Editing an antibody Fv against a halobacterial output domain-containing protein

The starting design is an antibody Fv that sits mainly across the strands of its target, a halobacterial output domain-containing protein. Nothing here is measured: every structure and outcome is a prediction.

Target: MTTDETPVHHGTLPEPTNLRDTLERAGIEHLDVDEERIVVIYQQAILMVTATDGQVTATQELEIELWEAAPHSTASDPESVLTSFTDELAAATGTPR

Starting design: VH: EVQLLESGGGLVQPGGSLRLSCAASGFTSDSPFMAWVRQAPGKGLEWVSLLLSPINFKYYADSVKGRFTISRDNSKNTLFLQMNRLRVEDTAVYFCVRSTGGFSMIFDLWGRGTLVTVSS VL: DIQMTQSPSTLSASVGDRVTMTCRASQTVRRWLAWYQQKPGKAPKLLIYQASNLYSGIPSRFSGSGSGTEFTLTISSLQPDDVATYYCQQYRRYFTFGLGTKVEIK

Here is the predicted structure of the unmutated complex.
Amino acid sequence: MTTDETPVHHGTLPEPTNLRDTLERAGIEHLDVDEERIVVIYQQAILMVTATDGQVTATQELEIELWEAAPHSTASDPESVLTSFTDELAAATGTPR
Amino acid sequence: EVQLLESGGGLVQPGGSLRLSCAASGFTSDSPFMAWVRQAPGKGLEWVSLLLSPINFKYYADSVKGRFTISRDNSKNTLFLQMNRLRVEDTAVYFCVRSTGGFSMIFDLWGRGTLVTVSS
Amino acid sequence: DIQMTQSPSTLSASVGDRVTMTCRASQTVRRWLAWYQQKPGKAPKLLIYQASNLYSGIPSRFSGSGSGTEFTLTISSLQPDDVATYYCQQYRRYFTFGLGTKVEIK
């Protein structure tokens, strides 16, 4: 059952988090999709971020999936884009008020 | 009441071009997802192109990539599909579709369709 | 792409019958599945979203169930107005449609 699969990254946040507010604080371009999902534009790639344990306004468990690689990208390692995004998101979540 | 109206279909020879338009009548939507879906005679539905409107990101089915271009006129809220190097296999009714409310990627607003026939 | 397989291709039933059709995804789409009805010469119409939620204005004889890779659309009592082709569509990753199930009155 193996296909050409898009990489998926699983993340756990330290506490329930409002993803939209966190993305705003991080200055990351995004578009609300539905109660559980936000489309993110990151390094010219399109990522789908899914709250797997709740809604985007209060979630600790995330699934981050590459929908579209950056155009003209020489990076053939989608995992590095997902890791960089995850690190940046975690930093924004831990930012002191 | 909002309606989508496609225009620009017709008969064209292989290798030709057509430009489809989709205008919203009475439209006040800020839909984030706009798309073209086609249906060849007697066949099922096939997605063609997607525009993520706020970020102007454009995505295409492999069968049309490099030949078709989706675009939008923000001043009129009109969606376009420029179709170049048309092939017989592109013969279909073309639907303009939009997702309204919070239900992206599902299409609750459909135009009536416009027929494109590619034939020698 | 996530492939959607619908069965049966054609279904004949009598008015009043309970009608069931299935849609299978090549990989999990969780609950991000929609059903559409299309009558000849018309645009498709949204019936069901999120696998089981009835869209506004759709008769309650339509219902959907399932999650993951297997989904079912049911018409509890077939009416003449329900003669149509029914398409499933996943929207977990972009979107793709099944090939449709054509429902006829015998």
């Amino acid at each position: 059952m193996t296909t050409d699969e898009t990489p998926v990254h699983h993340g756990t946040l330290p506490e329930p988090t409002n993803l939209r507010d966190t993305l705003e604080r991080a200055g990351i371009e995004h578009l609300d999709v539905d109660e559980e999902r936000i489309v993110v534009i990151y390094q010219q790639a399109i990522l789908m971020v899914t709250a797997t344990d709740g809604q985007v306004t209060a979630t600790q468990e995330l699934e981050i999936e590459l929908w579209e690689a950056a155009p003209h990208s020489t990076a053939s390692d989608p995992e590095s884009v997902l890791t960089s995004f995850t690190d940046e998101l975690a930093a924004a979540t831990g930012t002191p008020r | 009441e909002v309606q989508l109206l496609e225009s620009g279909g017709g008969l064209v020879q292989p290798g030709g071009s057509l430009r489809l338009s989709c205008a919203a009548s009475g439209f006040t939507s800020d839909s984030p997802f706009m798309a073209w879906v086609r249906q060849a005679p007697g066949k099922g539905l096939e997605w063609v192109s997607l525009l993520l409107s706020p970020i102007n990101f454009k995505y295409y089915a492999d069968s049309v990539k490099g030949r078709f271009t989706i675009s939008r006129d923000n001043s009129k809220n009109t969606l376009f599909l420029q179709m170049n190097r048309l092939r017989v296999e592109d013969t279909a009714v073309y639907f303009c579709v939009r997702s309204t409310g919070g239900f992206s990627m599902i299409f609750d607003l459909w135009g009536r369709g416009t027929l494109v026939t590619v034939s020698s | 792409d996530i492939q959607m397989t619908q069965s049966p291709s054609t279904l004949s039933a009598s008015v009043g019958d309970r009608v069931t059709m299935t849609c299978r995804a090549s990989q999990t789409v969780r609950r991000w599945l929609a059903w559409y009805q299309q009558k000849p010469g018309k645009a498709p119409k949204l019936l069901i979203y999120q696998a089981s939620n009835l869209y506004s204005g759709i008769p309650s004889r339509f219902s959907g169930s399932g999650s993951g890779t297997e989904f079912t659309l049911t018409i509890s009592s077939l009416q003449p107005d329900d003669v149509a082709t029914y398409y499933c569509q996943q929207y977990r990753r972009y979107f793709t449609f099944g090939l449709g199930t054509k429902v006829e009155i015998k």

Binder residues are marked HC (heavy chain) or LC (light chain) and numbered sequentially along each chain, without an antibody numbering scheme.

The HC mostly supplies packing. HC Pro32 and Pro54 rest on target Leu31, HC Phe33 and Ser104 on target Val33, HC Ile55 on target Glu29 and Ile41, and HC Phe57 on target Ile46 and Glu68. The LC side is more polar, with LC Arg30, Arg92 and Arg93 forming salt bridges to the target's acidic Glu63/Glu65 patch. Both chains meet target Trp67.

Each mutant is built on the incumbent, the best design so far, and compared with it. Edits carry forward only when the mutant beats it.

1. The binder bearing HC M105L + LC W32F + LC Y91N + LC R92K is predicted to outperform the starting design and becomes the incumbent. LC Asn91 keeps the backbone hydrogen bond to target Arg37 and adds one through its side chain. LC Phe32 packs on target Glu36 as well as Arg37 and Thr50. LC Lys92 retains the salt bridges to target Glu63 and Glu65 but loses its backbone bond to Arg37, while HC Leu105 stays on target Trp67. No single edit can take the credit.

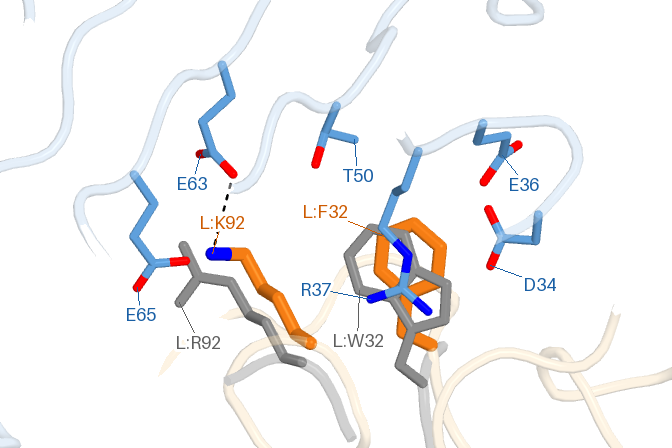
LC W32F + LC R92K near target Glu36, Arg37, Glu63 and Glu65, with old side chains gray, new ones orange and target residues blue. These views use one predicted model apiece and draw its polar contacts as dashes; only those that persist from model to model count as bonds in the text.

2. With HC I55V + LC R31N + LC R93S + LC Y94V installed, the Fv is expected to be an inferior binder. LC Asn31 loses the salt bridge to target Glu36. LC Arg93 reaches target Thr6, Glu65 and the Leu66 backbone, whereas serine only hydrogen-bonds to Glu65. LC Val94 hardly reaches target Trp67, though HC Val55 holds on to target Ile41. Lost charge pairing and shorter reach probably both contribute.

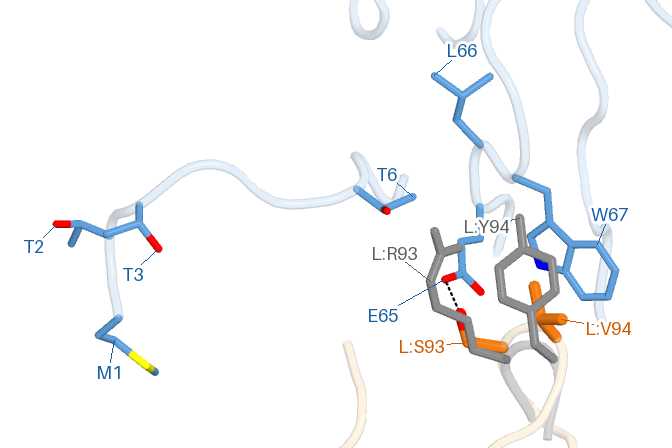
LC R93S + LC Y94V beside target Thr6, Glu65, Leu66 and Trp67.

3. For HC P32A + LC R30Q, the computed verdict is a loss. HC position 32 has no stable contact in either the incumbent or the mutant. LC Arg30 packs against target Thr52, which glutamine only grazes, and the side-chain bond from LC Asn91 to target Arg37 disappears too. The visible damage is on the LC side, although removing a proline could also loosen the HC loop.

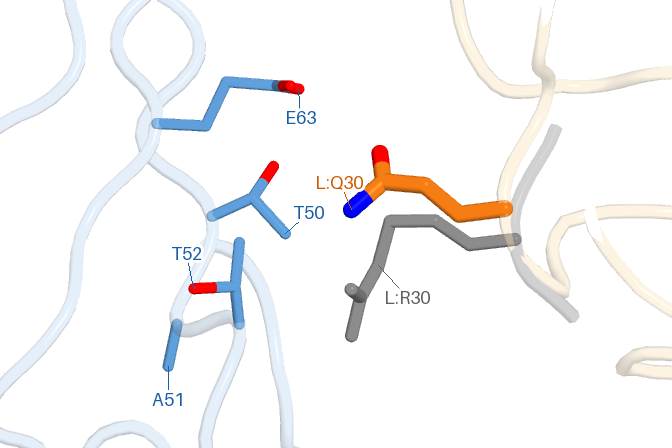
LC R30Q with target Thr50, Thr52 and Glu63.

4. As far as predicted binding goes, HC S104M + LC R31K + LC F32D + LC Y94L is severely detrimental. The mutant has no reliable placement on the target, so its contacts cannot be read. One suspect is LC Asp32, which replaces a ring lying against target Glu36, Arg37 and Thr50 with a negative charge in a largely acidic neighborhood.

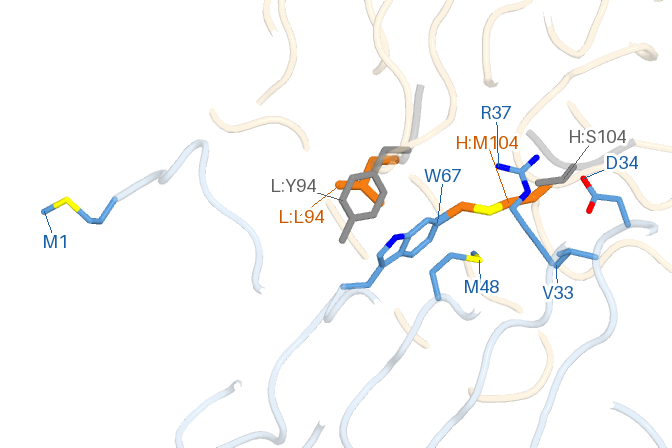
HC S104M + LC Y94L with target Val33, Asp34, Arg37 and Trp67.

5. If the binder takes on HC S104T + LC R30M, its engagement with the target is predicted to be preserved. HC Thr104 trades packing on target Val33 for a backbone-to-backbone hydrogen bond with it, and rests against target Asp34. LC Met30 covers target Thr50 as well as Thr52, suggesting that this position can manage without a charge. The added contacts bring no clear gain, so the incumbent stays.

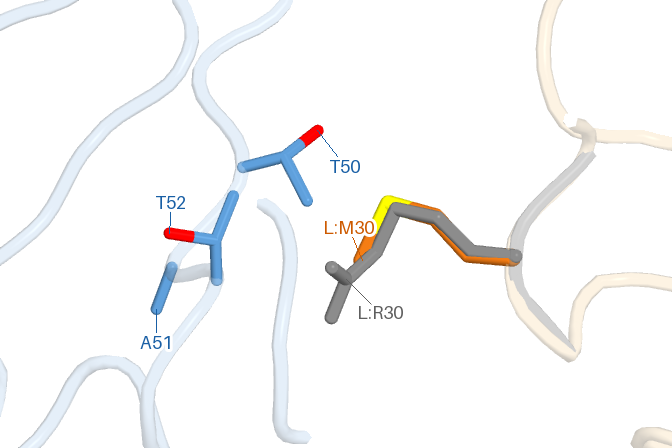
LC R30M next to target Thr50, Ala51 and Thr52.

6. The binder bearing HC L105Y + LC R93Q is predicted to underperform the incumbent. HC Tyr105 packs on target Trp67 just as leucine does. LC Gln93 hydrogen-bonds to target Glu65 but gives up the salt bridge and the bonds to target Thr6 and Leu66. That looks like the cost, since an amide has neither arginine's charge nor its reach.

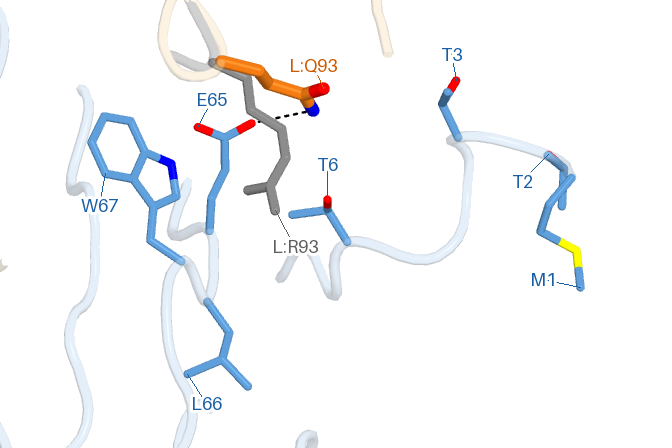
LC R93Q among target Thr6, Glu65, Leu66 and Trp67.

7. With LC F32Y + LC Y94M installed, the Fv is expected to be an equivalent binder. LC Tyr32 keeps a ring on target Arg37 and Thr50 and hydrogen-bonds to Glu36. LC Met94 loses tyrosine's bond to the backbone of target Trp67 but still packs on that residue. Either these hydrogen bonds matter little or their effects cancel.

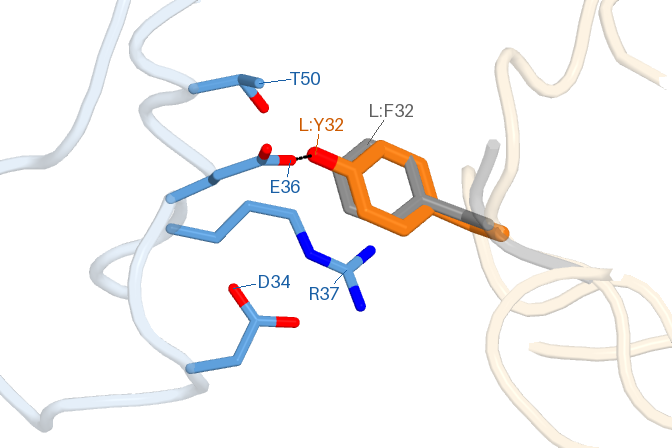
LC F32Y with target Glu36, Arg37 and Thr50.

8. For HC I55F + LC Y94F, the computed verdict is neutral. The larger HC Phe55 spreads from target Ile41 onto Glu29 and Leu31. LC Phe94 stays against target Trp67 without the hydroxyl's hydrogen bond. As in mutant 7, packing seems to be the main job of LC position 94.

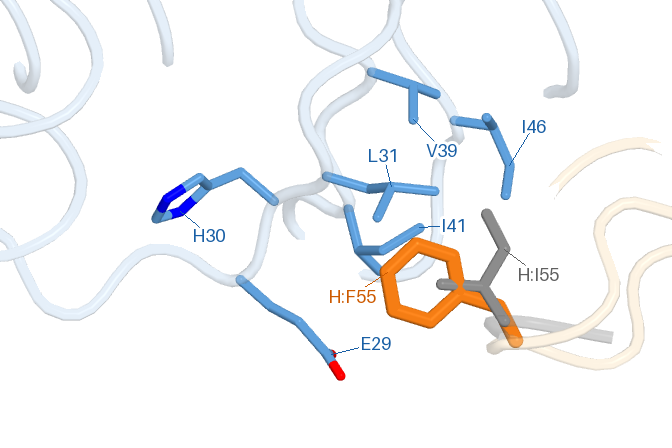
HC I55F near target Glu29, Leu31 and Ile41.

9. As far as modelled binding goes, LC R31Y + LC N91D + LC K92Y + LC R93V is strongly detrimental. No dependable pose emerges. The edits remove the basic side chains that pair with target Glu36, Glu63 and Glu65 and add an acid, so a charge mismatch is a reasonable inference.

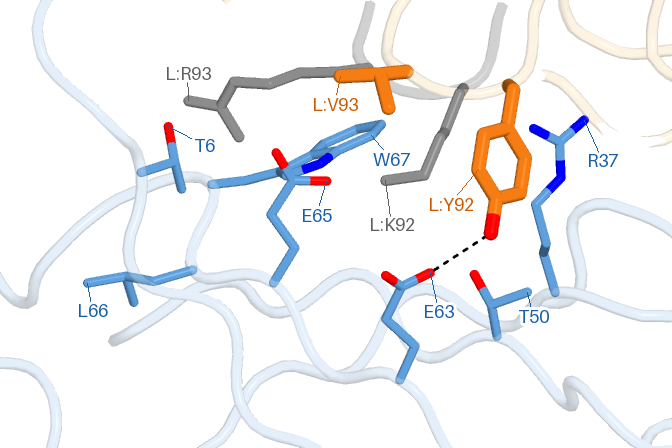
LC K92Y + LC R93V with target Thr6, Arg37, Glu63 and Glu65.

10. If the binder takes on HC F57M + LC K92S, its engagement is predicted to be badly impaired. LC Ser92 is short and uncharged, and the salt bridges to target Glu63 and Glu65 vanish. LC Arg30 also leaves target Thr52. HC Met57 keeps target Ile46 but loses Glu68. The missing lysine is the likelier cause, though it is not tested alone.

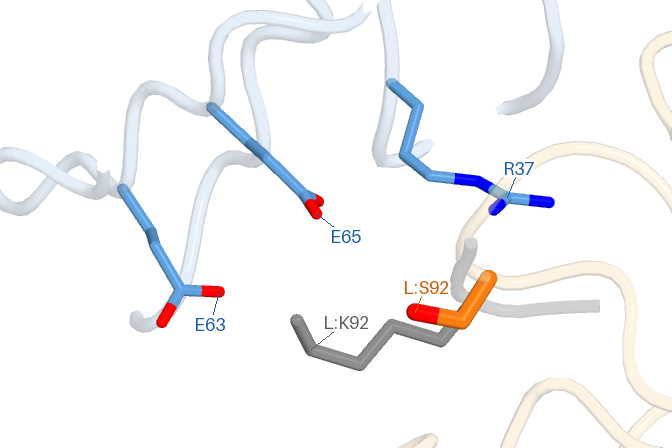
LC K92S facing target Arg37, Glu63 and Glu65.

11. The binder bearing HC S104G + LC Y94F is predicted to outperform the incumbent, and both edits carry forward. Where serine packs on target Val33, HC Gly104 makes a backbone-to-backbone hydrogen bond, perhaps because glycine lets the loop settle closer. LC Phe94 keeps its packing on target Trp67 and drops the hydrogen bond. Threonine makes the same Val33 bond in neutral mutant 5, so that bond alone does not explain the gain.

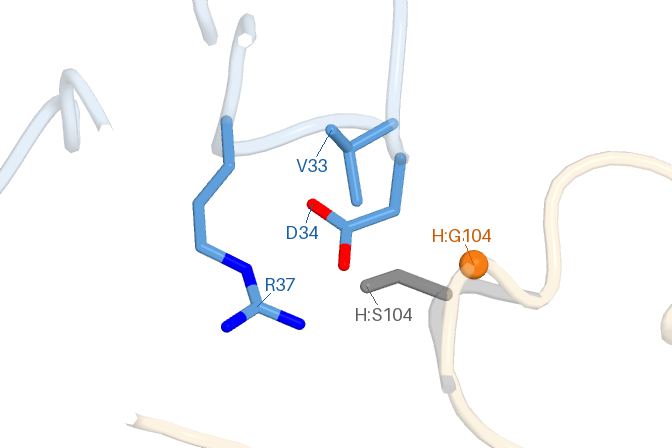
HC S104G beside target Val33, Asp34 and Arg37.

12. With HC G104R + LC N91Q installed, the Fv is expected to be an equivalent binder. HC Arg104 forms a salt bridge with target Glu35, and the backbone bond to target Val33 passes to HC Leu105, which leaves target Trp67. LC Gln91 holds target Arg37 through its backbone only. Gains and losses appear to balance.

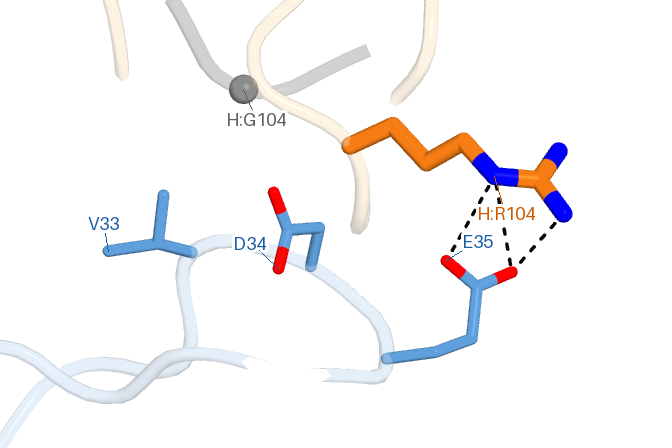
HC G104R near target Val33, Asp34 and Glu35, with the old binder laid onto the new pose.

13. For HC F33M + HC F57K + LC N91Y + LC R93Y, the computed verdict is a loss. HC Lys57 gains a salt bridge to target Glu68, but HC Met33 lets go of target Val33 and LC Tyr91 lacks the side-chain bond to target Arg37. LC Tyr93 still packs on target Thr6 and Trp67, without arginine's salt bridge or hydrogen bonds. Bulk alone seems a poor substitute there.

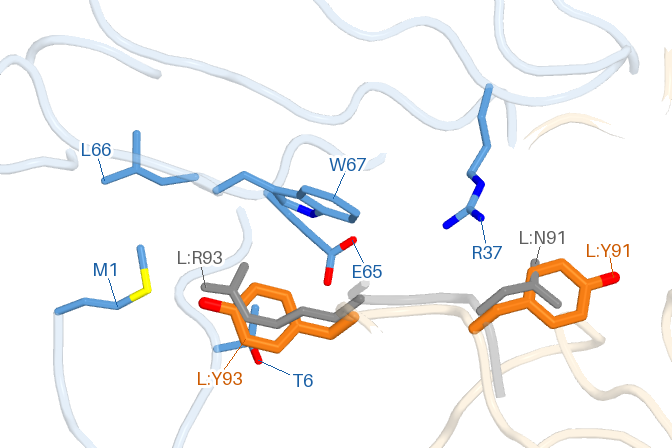
LC N91Y + LC R93Y with target Thr6, Arg37, Glu65 and Trp67.

14. As far as predicted binding goes, LC R30H + LC N91W is highly detrimental. LC His30 moves from target Thr52 to a hydrogen bond with Glu63. LC Trp91 loses the side-chain bond to target Arg37 but packs on target Val33, Asp34 and Arg37. These contacts do not explain so large a drop, although the indole may be too bulky for this spot.

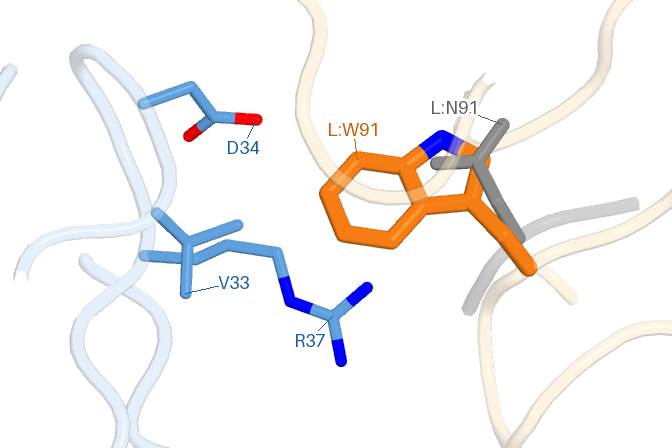
LC N91W next to target Val33, Asp34 and Arg37.

15. If the binder takes on HC L105V + LC R93Q, its engagement is predicted to be impaired. The shorter HC Val105 no longer rests on target Trp67, and LC Gln93 keeps only a hydrogen bond to target Thr6. LC R93Q also appears in mutant 6 with a different partner, which strengthens the case for the arginine.

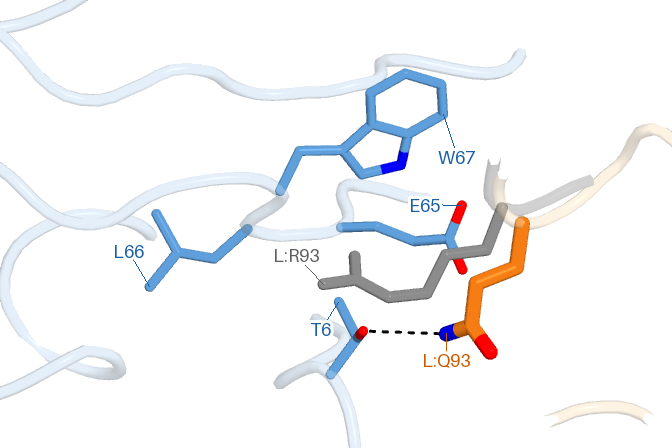
LC R93Q with target Thr6, Glu65, Leu66 and Trp67.

16. The binder bearing HC I55T + LC R30I + LC N91I + LC K92P is predicted to fall far below the incumbent. Its placement is too uncertain to assign contacts. On chemistry alone, LC Ile91 cannot offer target Arg37 a side-chain hydrogen bond, while LC Pro92 cannot pair with target Glu63 and Glu65 and may distort the loop.

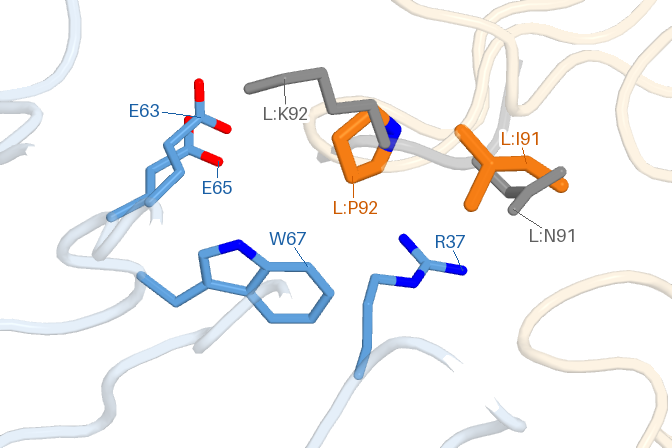
LC N91I + LC K92P, laid onto the incumbent's pose, near target Arg37, Glu63 and Glu65.

17. With LC F32H + LC K92S + LC R93I + LC F94A installed, the Fv is expected to be a much inferior binder. LC Ser92 loses its salt bridges and merely brushes target Arg37, while LC Ile93 and Ala94 make no lasting contact. LC His32 hydrogen-bonds to target Glu36 but leaves Thr50. The pose shifts, plausibly because the LC no longer anchors it at target Glu63, Glu65 and Trp67.

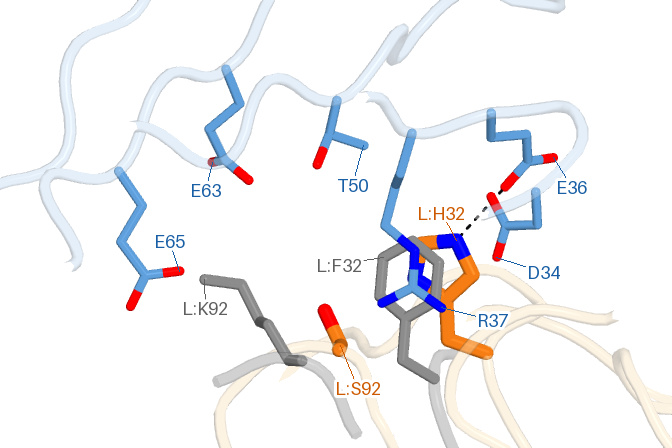
LC F32H + LC K92S among target Glu36, Arg37, Thr50, Glu63 and Glu65.

18. For HC P54D + HC G101K, the computed verdict is a gain, and the mutant becomes the incumbent. HC Asp54 packs on target Leu31 as proline does, and HC position 101 has no persistent contact before or after. The contacts leave this improvement unexplained.

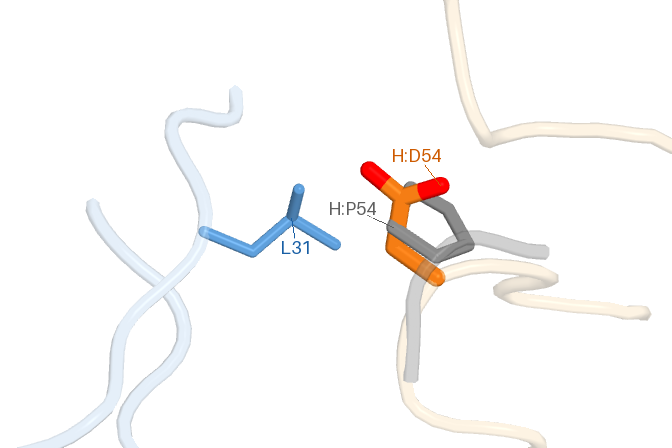
HC P54D beside target Leu31.

The best design overall is mutant 18, which carries HC P54D + HC G101K + HC S104G + HC M105L + LC W32F + LC Y91N + LC R92K + LC Y94F. It is predicted to bind far better than the start, with moderate confidence in the modelled interface.

Final design: VH: EVQLLESGGGLVQPGGSLRLSCAASGFTSDSPFMAWVRQAPGKGLEWVSLLLSDINFKYYADSVKGRFTISRDNSKNTLFLQMNRLRVEDTAVYFCVRSTKGFGLIFDLWGRGTLVTVSS VL: DIQMTQSPSTLSASVGDRVTMTCRASQTVRRFLAWYQQKPGKAPKLLIYQASNLYSGIPSRFSGSGSGTEFTLTISSLQPDDVATYYCQQNKRFFTFGLGTKVEIK

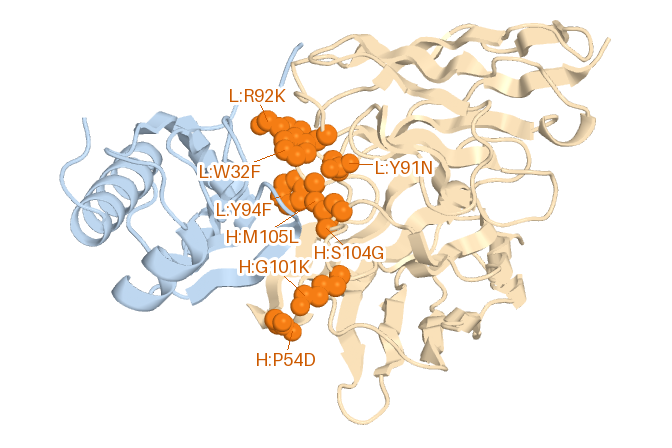
The whole final complex, with the target pale blue, the binder pale orange and side chains that differ from the start as orange spheres.

So what does this target want? Edits always come in groups here, so preferences at single positions are inferred. The predictions most consistently favor long, basic side chains facing its acidic patch: LC Lys92 against target Glu63 and Glu65, and LC Arg93 against target Glu65, Thr6 and the Leu66 backbone. Around target Arg37 they favor an amide at LC 91, asparagine or possibly glutamine, and phenylalanine or tyrosine at LC 32. At target Trp67 they favor hydrophobic groups with enough reach, such as phenylalanine, tyrosine or methionine at LC 94 and leucine at HC 105.

On the HC side, the favored design covers target Leu31, Val33, Val39, Ile41 and Ile46 with hydrophobic HC Phe33, Leu52, Ile55 and Phe57, and bonds to the target backbone through HC Gly104, a position that also tolerates threonine and arginine. HC Asp54 and Lys101 are favored as a pair. The predictions argue against removing the positive charge at LC 92 or 93, putting bulky or hydrophobic residues at LC 91, shrinking the side chains on target Trp67, and placing acids at LC 32 or 91.